Scientist: The target is a transposase IS200-like domain-containing protein from Tissierellia, possibly just one domain of it. The site spans a helical face and the neighbouring strands and loops.

The target sequence is: MTHRTHMRLQSFDYGSHYSYFVTICTYKRYHAFGKISENGFVPIIPEIQKIFTETIDEILKEYPGIEFDNAVMMPDHIHLLITNISDNNIPLGDIVASFKIRLTKKYGYLVKQRKIPPYKHKLLQKNYYDHIITDDDDYDKTYDYITNNPISWWLRHGDSK

The starting 63-residue minibinder is: SEPEEDPDDSGSFPQRQDPRKMAKALARMIRRGEITLEEAIEFARELMSEEDARYVIREVRKL

Co-folded model of the target and the binder:
């Protein structure tokens, strides 16, 4: 029996778990990560996608009480759907801080290797955006929104002019 | 203008990155040998406002 269209792990009490929708934006919304094509997100170089997945993996090792149920990297922002799978509250602010540090470090390394151009001033905005997901309808809408973000972007903008 | 929020993303709110949490994260990474103190100072300046960065730098130097 499931509580949602997009299933969570059933080992945990539904009422004790919170999911969080998190958005991290680039400084001045520069397209620091890549562009959108008709076939989805196209990173500046393949290593941009790799540092995104590596950052997620490092966060999961650092915070074993969470899962990333969905995630997307867009040209000027990142969306994360994070679920608490532990018996304790998860410090979302600490998780976001660590994510931003790790991503910035890896991006900076690509710049130092001259694989990508340097960004002006900063990579990421100081603040982030979140909301706490409290019901199955909000969860399903959020999950689908993340999956469809590249398609929605393409339909609004067409090619990445 | 404002960061992108798609029309279907109701209820998201801006959250200030808490300098105490940034300092804690940097300190942990220093203790684990993942970054140096100099790198932590650079990240504080990169990721925080000038005022919050001063707080974070002061905290990580205590370690």
């Amino acid at each position: 029996m499931t509580h949602r269209t997009h299933m969570r792990l059933q080992s945990f009490d539904y009422g004790s778990h919170y999911s969080y929708f998190v958005t991290i934006c680039t400084y001045k919304r520069y397209h620091a990560f890549g562009k959108i094509s008709e076939n989805g997100f196209v990173p500046i170089i393949p290593e941009i996608q790799k540092i995104f997945t590596e950052t997620i993996d490092e966060i999961l090792k650092e915070y074993p009480g969470i899962e990333f149920d969905n995630a997307v990297m867009m040209p000027d922002h990142i969306h994360l759907l994070i679920t608490n799978i532990s018996d304790n509250n998860i410090p979302l602010g600490d998780i976001v801080a660590s994510f931003k540090i790790r991503l910035t470090k890896k991006y900076g390394y690509l710049v130092k290797q001259r694989k990508i151009p340097p960004y002006k001033h900063k990579l990421l905005q100081k603040n982030y955006y979140d909301h706490i997901i409290t019901d199955d309808d909000d969860y399903d809408k959020t999950y689908d929104y993340i999956t469809n973000n590249p398609i929605s972007w393409w339909l609004r903008h067409g090619d990445s002019k | 203008s404002e960061p992108e929020e798609d029309p279907d993303d109701s209820g998201s709110f801006p959250q200030r990155q808490d300098p105490r949490k940034m300092a804690k994260a940097l300190a942990r990474m220093i203790r684990r040998g993942e970054i140096t103190l100099e790198e932590a100072i650079e990240f504080a300046r990169e990721l925080m406002s000038e005022e919050d960065a001063r707080y974070v730098i002061r905290e990580v130097r205590k370690l």

How do they meet?

Colleague: Every structure here, and every gain, loss or tie, is computed rather than measured. The binder's first two helices bring Met22, Leu26, Met29, Phe43 and Leu47 around target Ile101, with salt bridges nearby. Its long N-terminal loop runs along target Tyr128 to Asp130.

Scientist: If the binder takes serine 12 to arginine and glutamate 46 to histidine, does it lose grip?

Colleague: Yes, its predicted grip loosens greatly. In helix 2, Glu46 hydrogen-bonds to target Tyr119 and the Leu123 backbone, whereas histidine only rests against Tyr119. Arg12 adds loop contacts, but neighbouring hydrogen bonds to target Asp130 disappear. Either edit could be responsible.

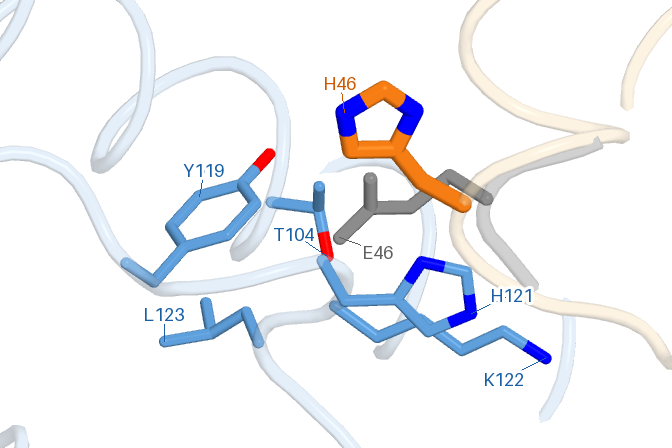
Glutamate 46 to histidine is shown near target Tyr119 and Leu123, with the old side chain gray, the new one orange and target residues blue. Only one of the repeated predictions is pictured each time, with dashes for its possible hydrogen bonds; some don't hold up in repeat predictions, and the text doesn't count them.

Scientist: Do glutamate 2 to alanine and glutamine 15 to lysine reduce affinity?

Colleague: Yes, predicted affinity decreases. Binder position 2 hardly reaches the target either way. Lys15 replaces a hydrogen bond to target Asp130 with a salt bridge, but binder Phe13 loses its backbone bond to that residue, which may outweigh the charge pairing.

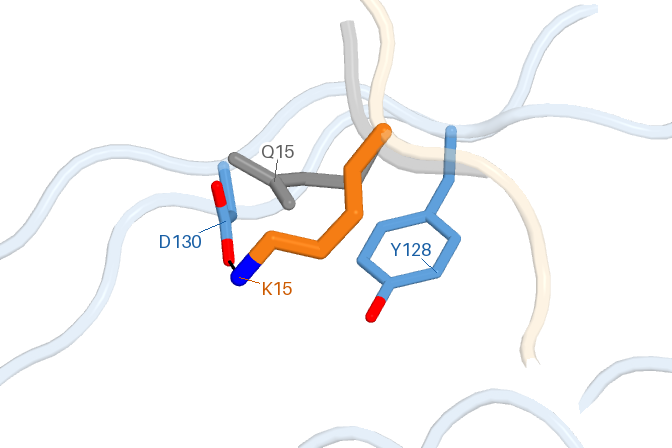
Glutamine 15 to lysine is shown beside target Tyr128 and Asp130.

Scientist: What do you expect from aspartate 9 to glutamate with glutamate 34 to leucine?

Colleague: Expect much weaker binding, with no reliable placement of the binder. In the baseline, still the starting design, Asp9 touches target Phe21 and Glu34 pairs with target Arg102. Leucine cannot form that salt bridge, though both edits remain suspects.

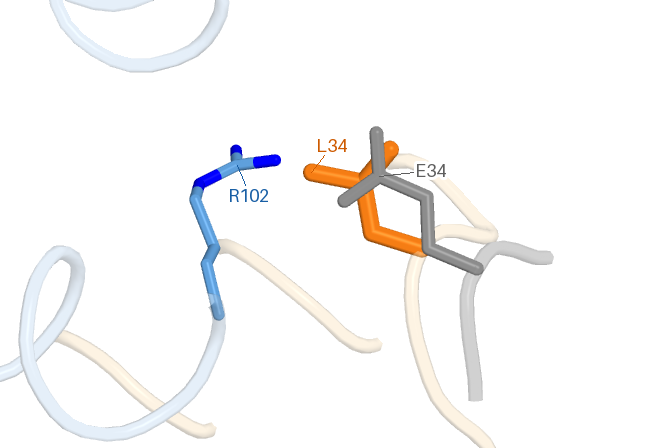
Glutamate 34 to leucine is shown beside target Arg102.

Scientist: Is binding preserved, improved or reduced after serine 10 to aspartate and proline 14 to asparagine?

Colleague: Improved, in the prediction, and this candidate becomes the baseline. The binder shifts, and position 10, formerly grazing target His131, forms a salt bridge with target Arg29. Asn14 keeps proline's contact with target Tyr129 and adds hydrogen bonds to the Tyr128 and Asp130 backbones. Unlike proline, asparagine has hydrogen-bond donors, which plausibly suit this exposed backbone.

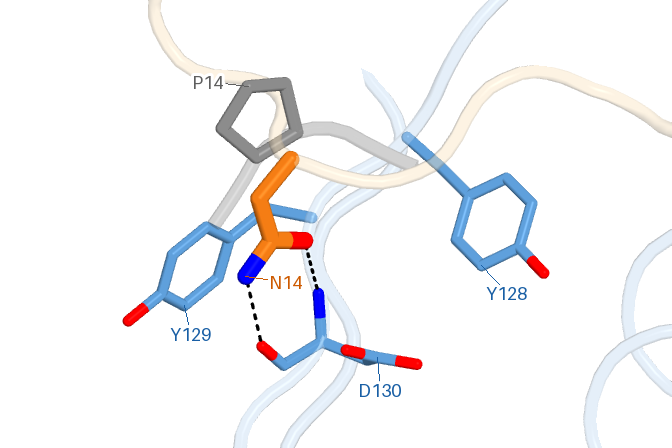
Proline 14 to asparagine is shown along target Tyr128, Tyr129 and Asp130.

Scientist: Is phenylalanine 13 to valine with glutamine 17 to valine an improvement?

Colleague: No, a large predicted regression, without a dependable bound arrangement. In the baseline loop, Phe13 lies against target Asn127 and Tyr128, and Gln17 hydrogen-bonds to target Lys100. Valine is shorter than either and has no polar group to supply that bond.

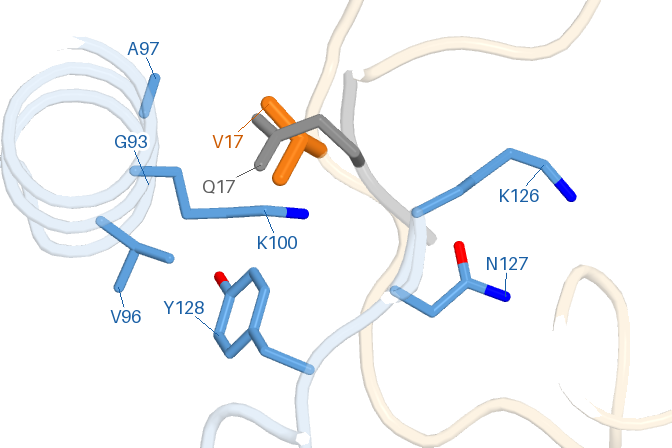
Glutamine 17 to valine is shown among target Ala97, Lys100 and Asn127.

Scientist: Would serine 49 to glycine and tyrosine 55 to tryptophan loosen the grip?

Colleague: No, the modelled grip tightens, and both edits carry forward. Gly49 touches target Lys126 less than serine does, while binder Asp52 gains a salt bridge to it. Glycine may give the turn room or flexibility. Position 55, in helix 3, has no lasting target contact before or after, so any contribution is probably indirect.

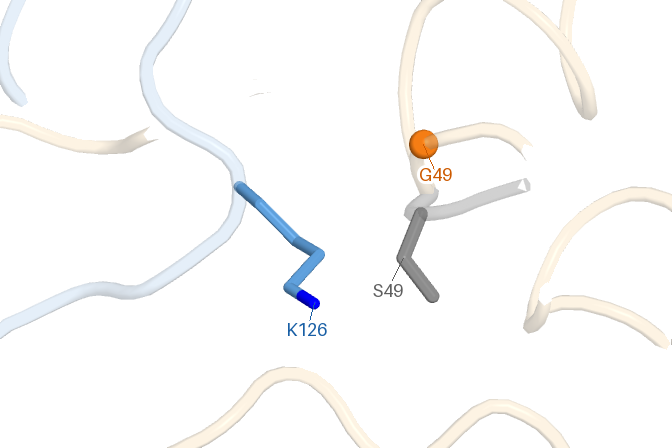
Serine 49 to glycine is shown beside target Lys126.

Scientist: Do glutamate 34 to alanine and methionine 48 to isoleucine reduce affinity?

Colleague: Yes, computed affinity falls sharply, and the binder's placement becomes uncertain. Alanine removes the charge facing target Arg102. Binder Met48 only brushes target Lys126, although a branched replacement could strain its loop.

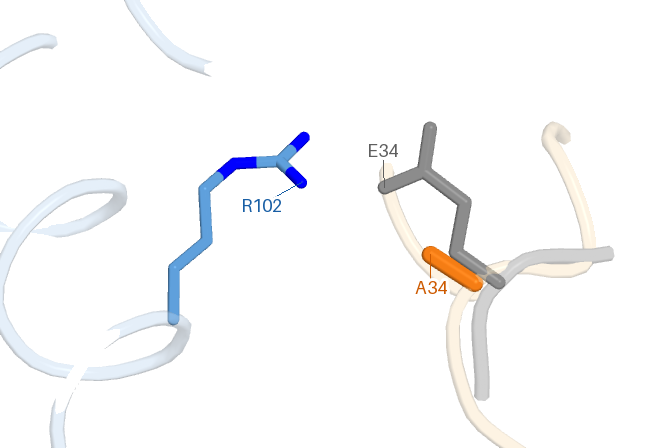
Glutamate 34 to alanine is shown near target Arg102, with the variant laid onto the earlier design's pose.

Scientist: What should I expect from phenylalanine 13 to proline and phenylalanine 43 to leucine?

Colleague: Expect roughly unchanged binding, so the baseline stays. Pro13 still meets target Asn127 and Tyr128. In helix 2, Leu43 loses target Ile101 but keeps Thr104 and Lys105. Neither aromatic ring seems essential, though a new salt bridge from binder Glu42 to target Lys112 may compensate.

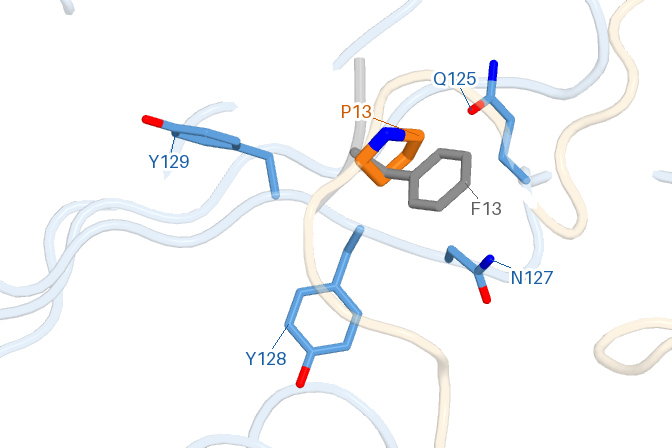
Phenylalanine 13 to proline is shown beside target Asn127 and Tyr128.

Scientist: Do proline 7 to glutamate and valine 60 to leucine preserve, improve or reduce binding?

Colleague: Predicted binding is preserved, and neither edit is adopted. These positions, in the long loop and helix 3, make no persistent target contact with either side chain.

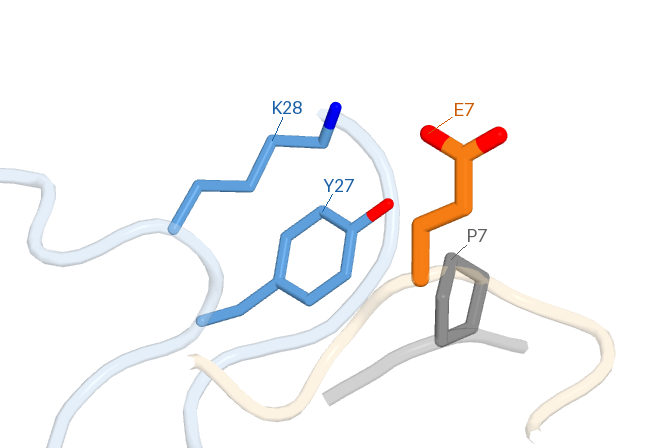
Proline 7 to glutamate is shown with target Tyr27 and Lys28.

Scientist: Does asparagine 14 to alanine with glutamate 34 to lysine improve binding?

Colleague: No, it is a large computed regression, yielding no trustworthy complex. Alanine lacks the amide that bonds to the target's Asp130 backbone, and lysine puts positive charge by target Arg102. Every candidate replacing binder Glu34 so far fares badly, suggesting its salt bridge matters, though none isolates it.

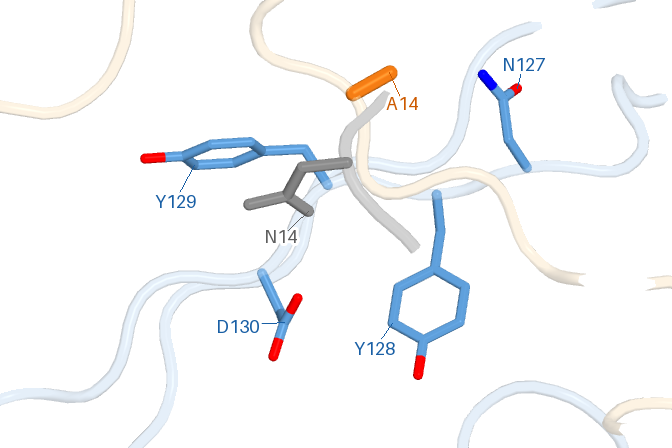
Asparagine 14 to alanine is shown along target Asn127 to Asp130.

Scientist: Would the binder lose grip with aspartate 8 to glutamine and lysine 21 to histidine?

Colleague: No, its predicted grip stays about the same, and the baseline stands. Gln8 gives up a salt bridge to target Lys122. In helix 1, His21 trades the salt bridge with target Asp94 for a hydrogen bond and reaches target Pro91 as the binder shifts. Gains and losses may cancel.

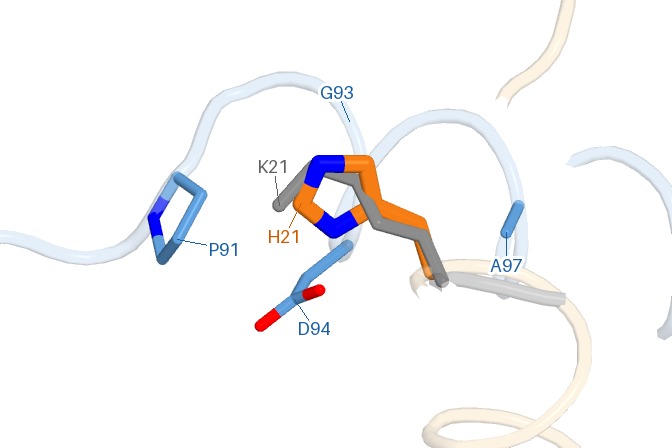
Lysine 21 to histidine is shown near target Pro91, Gly93 and Asp94.

Scientist: Do asparagine 14 to histidine and arginine 16 to tyrosine lower affinity?

Colleague: Yes, modelled affinity drops greatly. His14 touches target Asn127 and Tyr128 but loses asparagine's hydrogen bonds, while position 16 moves from target Asn127 to Lys126. The binder shifts and its Phe13 loses its packing, suggesting a loop out of alignment.

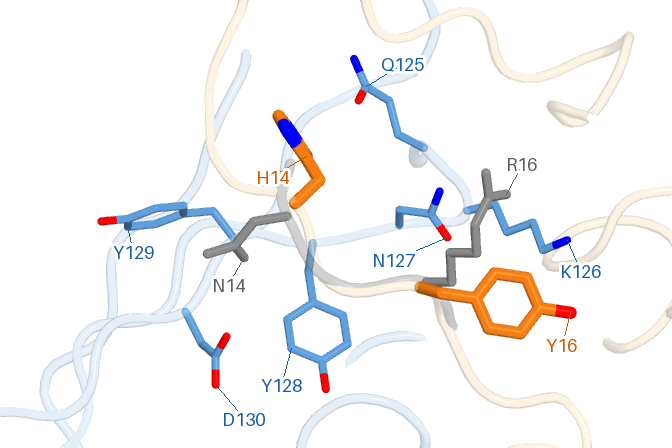
Asparagine 14 to histidine and arginine 16 to tyrosine are shown along target Gln125 to Asp130.

Scientist: What do you expect from lysine 21 to leucine with valine 60 to leucine?

Colleague: Expect stronger binding, probably, and this becomes the baseline. Leu21 lies against target Pro91, Gly93 and Asp94, while binder Arg28 takes over the salt bridge to Asp94. Leu60 still has no lasting target contact and appears in an earlier neutral candidate, so position 21 is the likelier contributor.

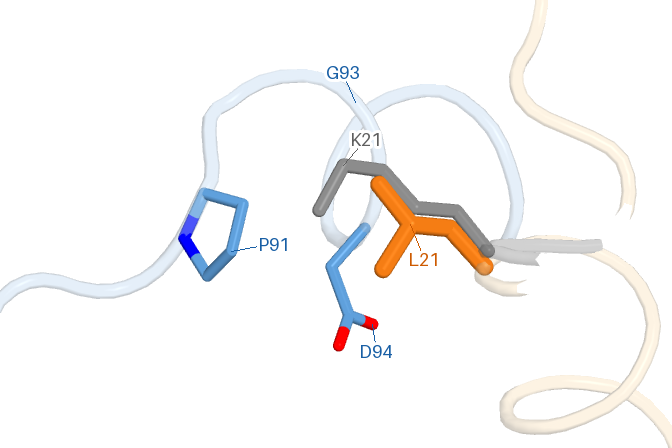
Lysine 21 to leucine is shown near target Pro91, Gly93 and Asp94.

Scientist: Is binding preserved, improved or reduced following glutamine 15 to tryptophan and glycine 49 to tryptophan?

Colleague: Greatly reduced, by prediction. Trp15 keeps glutamine's contacts, and Trp49 gains contact with target Lys126 and Asn127. However, binder Asp9 loses its bonds to those residues' backbones, so the added bulk may displace the long loop.

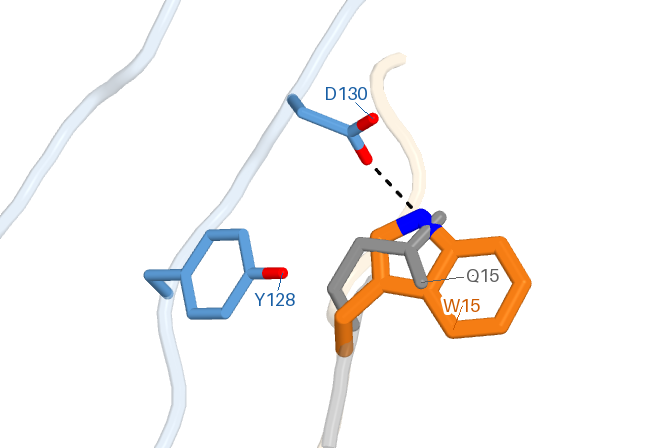
Glutamine 15 to tryptophan is shown beside target Tyr128 and Asp130.

Scientist: Is phenylalanine 43 to alanine with glutamate 46 to proline an improvement?

Colleague: No, predicted binding is far worse. Ala43 no longer reaches target Ile101, Thr104 or Lys105. Pro46 loses the hydrogen bonds to target Tyr119 and Leu123, and may also distort helix 2.

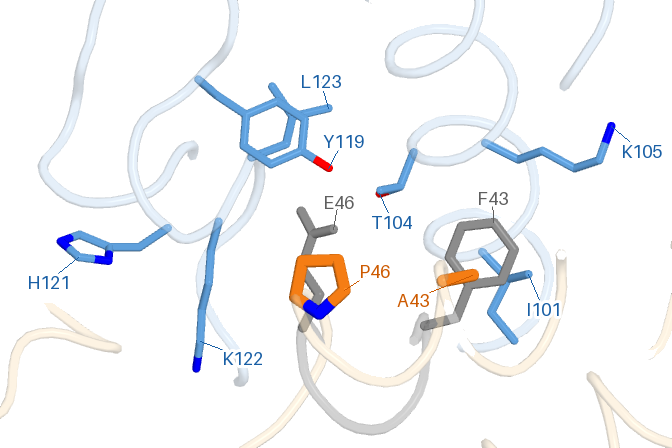
Glutamate 46 to proline and phenylalanine 43 to alanine are shown near target Ile101, Lys105, Tyr119 and Leu123.

Scientist: Would glutamate 5 to aspartate and leucine 21 to glutamate loosen the grip?

Colleague: No, the computed grip is about the same, and the baseline stays. Binder position 5 loses only glancing contacts. Glu21 keeps target Gly93 but sits near the like-charged Asp94, whose salt bridge to binder Arg28 disappears. The contacts don't explain this tolerance, but leucine appears not to be required.

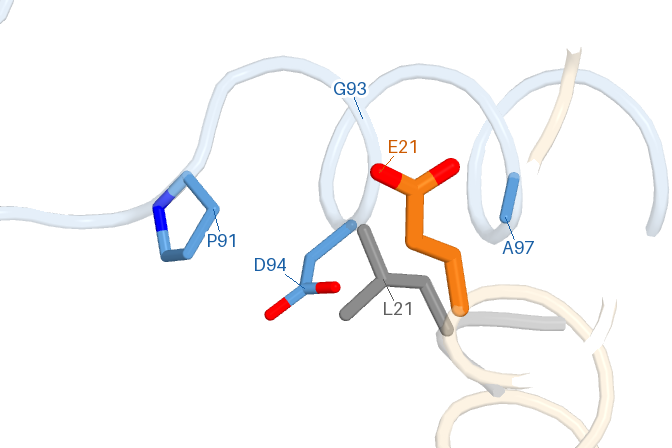
Leucine 21 to glutamate is shown near target Gly93 and Asp94.

Scientist: Do glutamate 5 to alanine and glutamine 17 to tyrosine reduce affinity?

Colleague: Yes, predicted affinity decreases steeply. Again position 5 has little contact to lose. Tyr17 keeps the backbone bond to target Asn127 but loses glutamine's bonds to target Gly93 and Lys100. A slender amide probably fits there better than a ring.

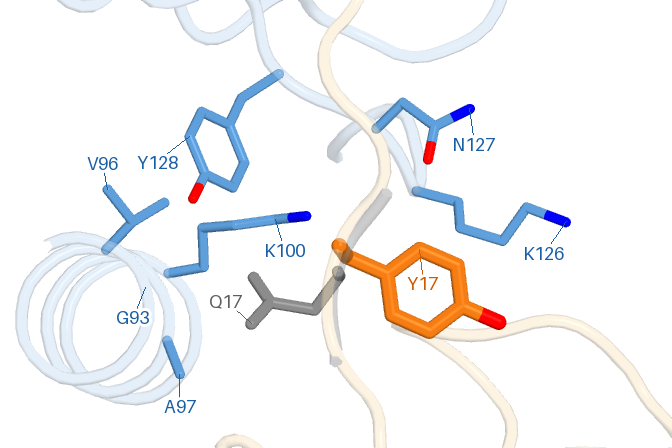
Glutamine 17 to tyrosine is shown among target Gly93, Lys100 and Asn127.

Scientist: What should I expect from phenylalanine 43 to isoleucine and leucine 47 to aspartate?

Colleague: Expect much weaker binding. Ile43 retains target Ile101 and Lys105, but Asp47 abandons leucine's packing against target Lys100 and Ile101 for a hydrogen bond to Thr104. Placing charge at this hydrophobic patch is plausibly costly, though the edits aren't separated.

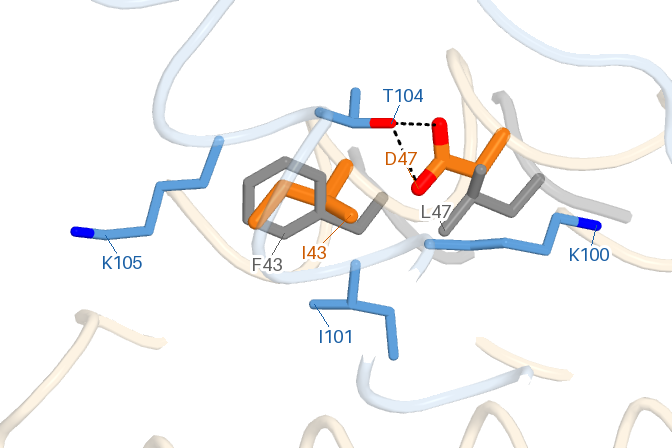
Leucine 47 to aspartate and phenylalanine 43 to isoleucine are shown near target Lys100, Ile101, Thr104 and Lys105.

Scientist: Do phenylalanine 13 to lysine and arginine 28 to lysine preserve, improve or reduce binding?

Colleague: Predicted binding is reduced. Lys13 leaves target Asn127 and Tyr128 for Tyr129. In helix 1, Lys28 keeps the salt bridge to target Glu62 but loses target Asp94 and Tyr63, perhaps because it lacks arginine's broad, branched tip.

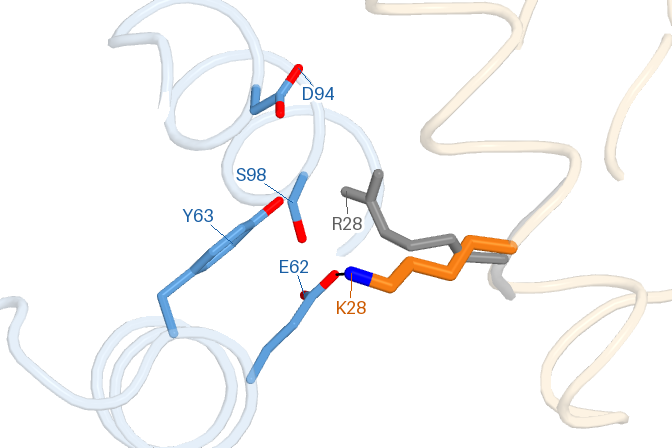
Arginine 28 to lysine is shown among target Glu62, Tyr63 and Asp94.

Scientist: Which design is best overall?

Colleague: The one combining serine 10 to aspartate, proline 14 to asparagine, lysine 21 to leucine, serine 49 to glycine, tyrosine 55 to tryptophan and valine 60 to leucine. It is predicted to bind far better than the start.

Its sequence is: SEPEEDPDDDGSFNQRQDPRLMAKALARMIRRGEITLEEAIEFARELMGEEDARWVIRELRKL

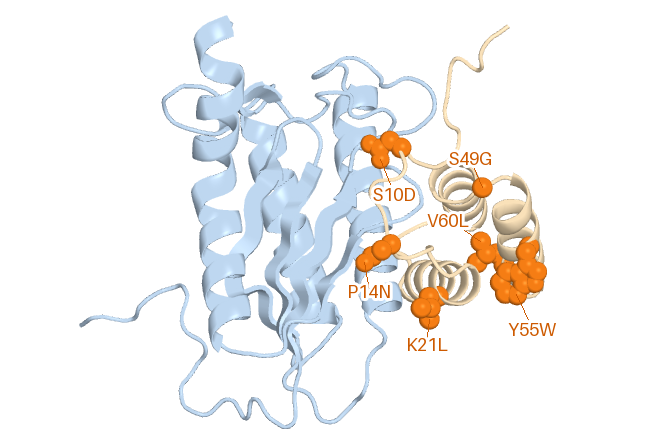
The final complex is shown with the target pale blue, the binder pale orange and side chains differing from the start as orange spheres.

Scientist: What does this target want from a binder?

Colleague: The predictions favor hydrophobic side chains around target Ile101, supplied by binder Met22, Leu26, Met29, Phe43 and Leu47, with leucine tolerated at 43. They also favor a loop hydrogen-bonded along target Gln125 to Asp130, with aspartates at binder positions 9 and 10 and amides at 14, 15 and 17. Around these, binder Arg28 pairs with target Glu62 and Asp94, Glu34 with target Arg102, Glu46 with target Tyr119, and Asp52 with target Lys126. Binder position 21 accepts varied chemistry, and 49 seems best kept small.

Because the edits come in pairs, individual roles remain inferences. Still, the predictions argue against removing the binder's acids at 34 and 46, replacing its amides at 14, 15 and 17, putting charge at 47, or adding bulk that gains local contacts at the expense of the loop's hydrogen bonds.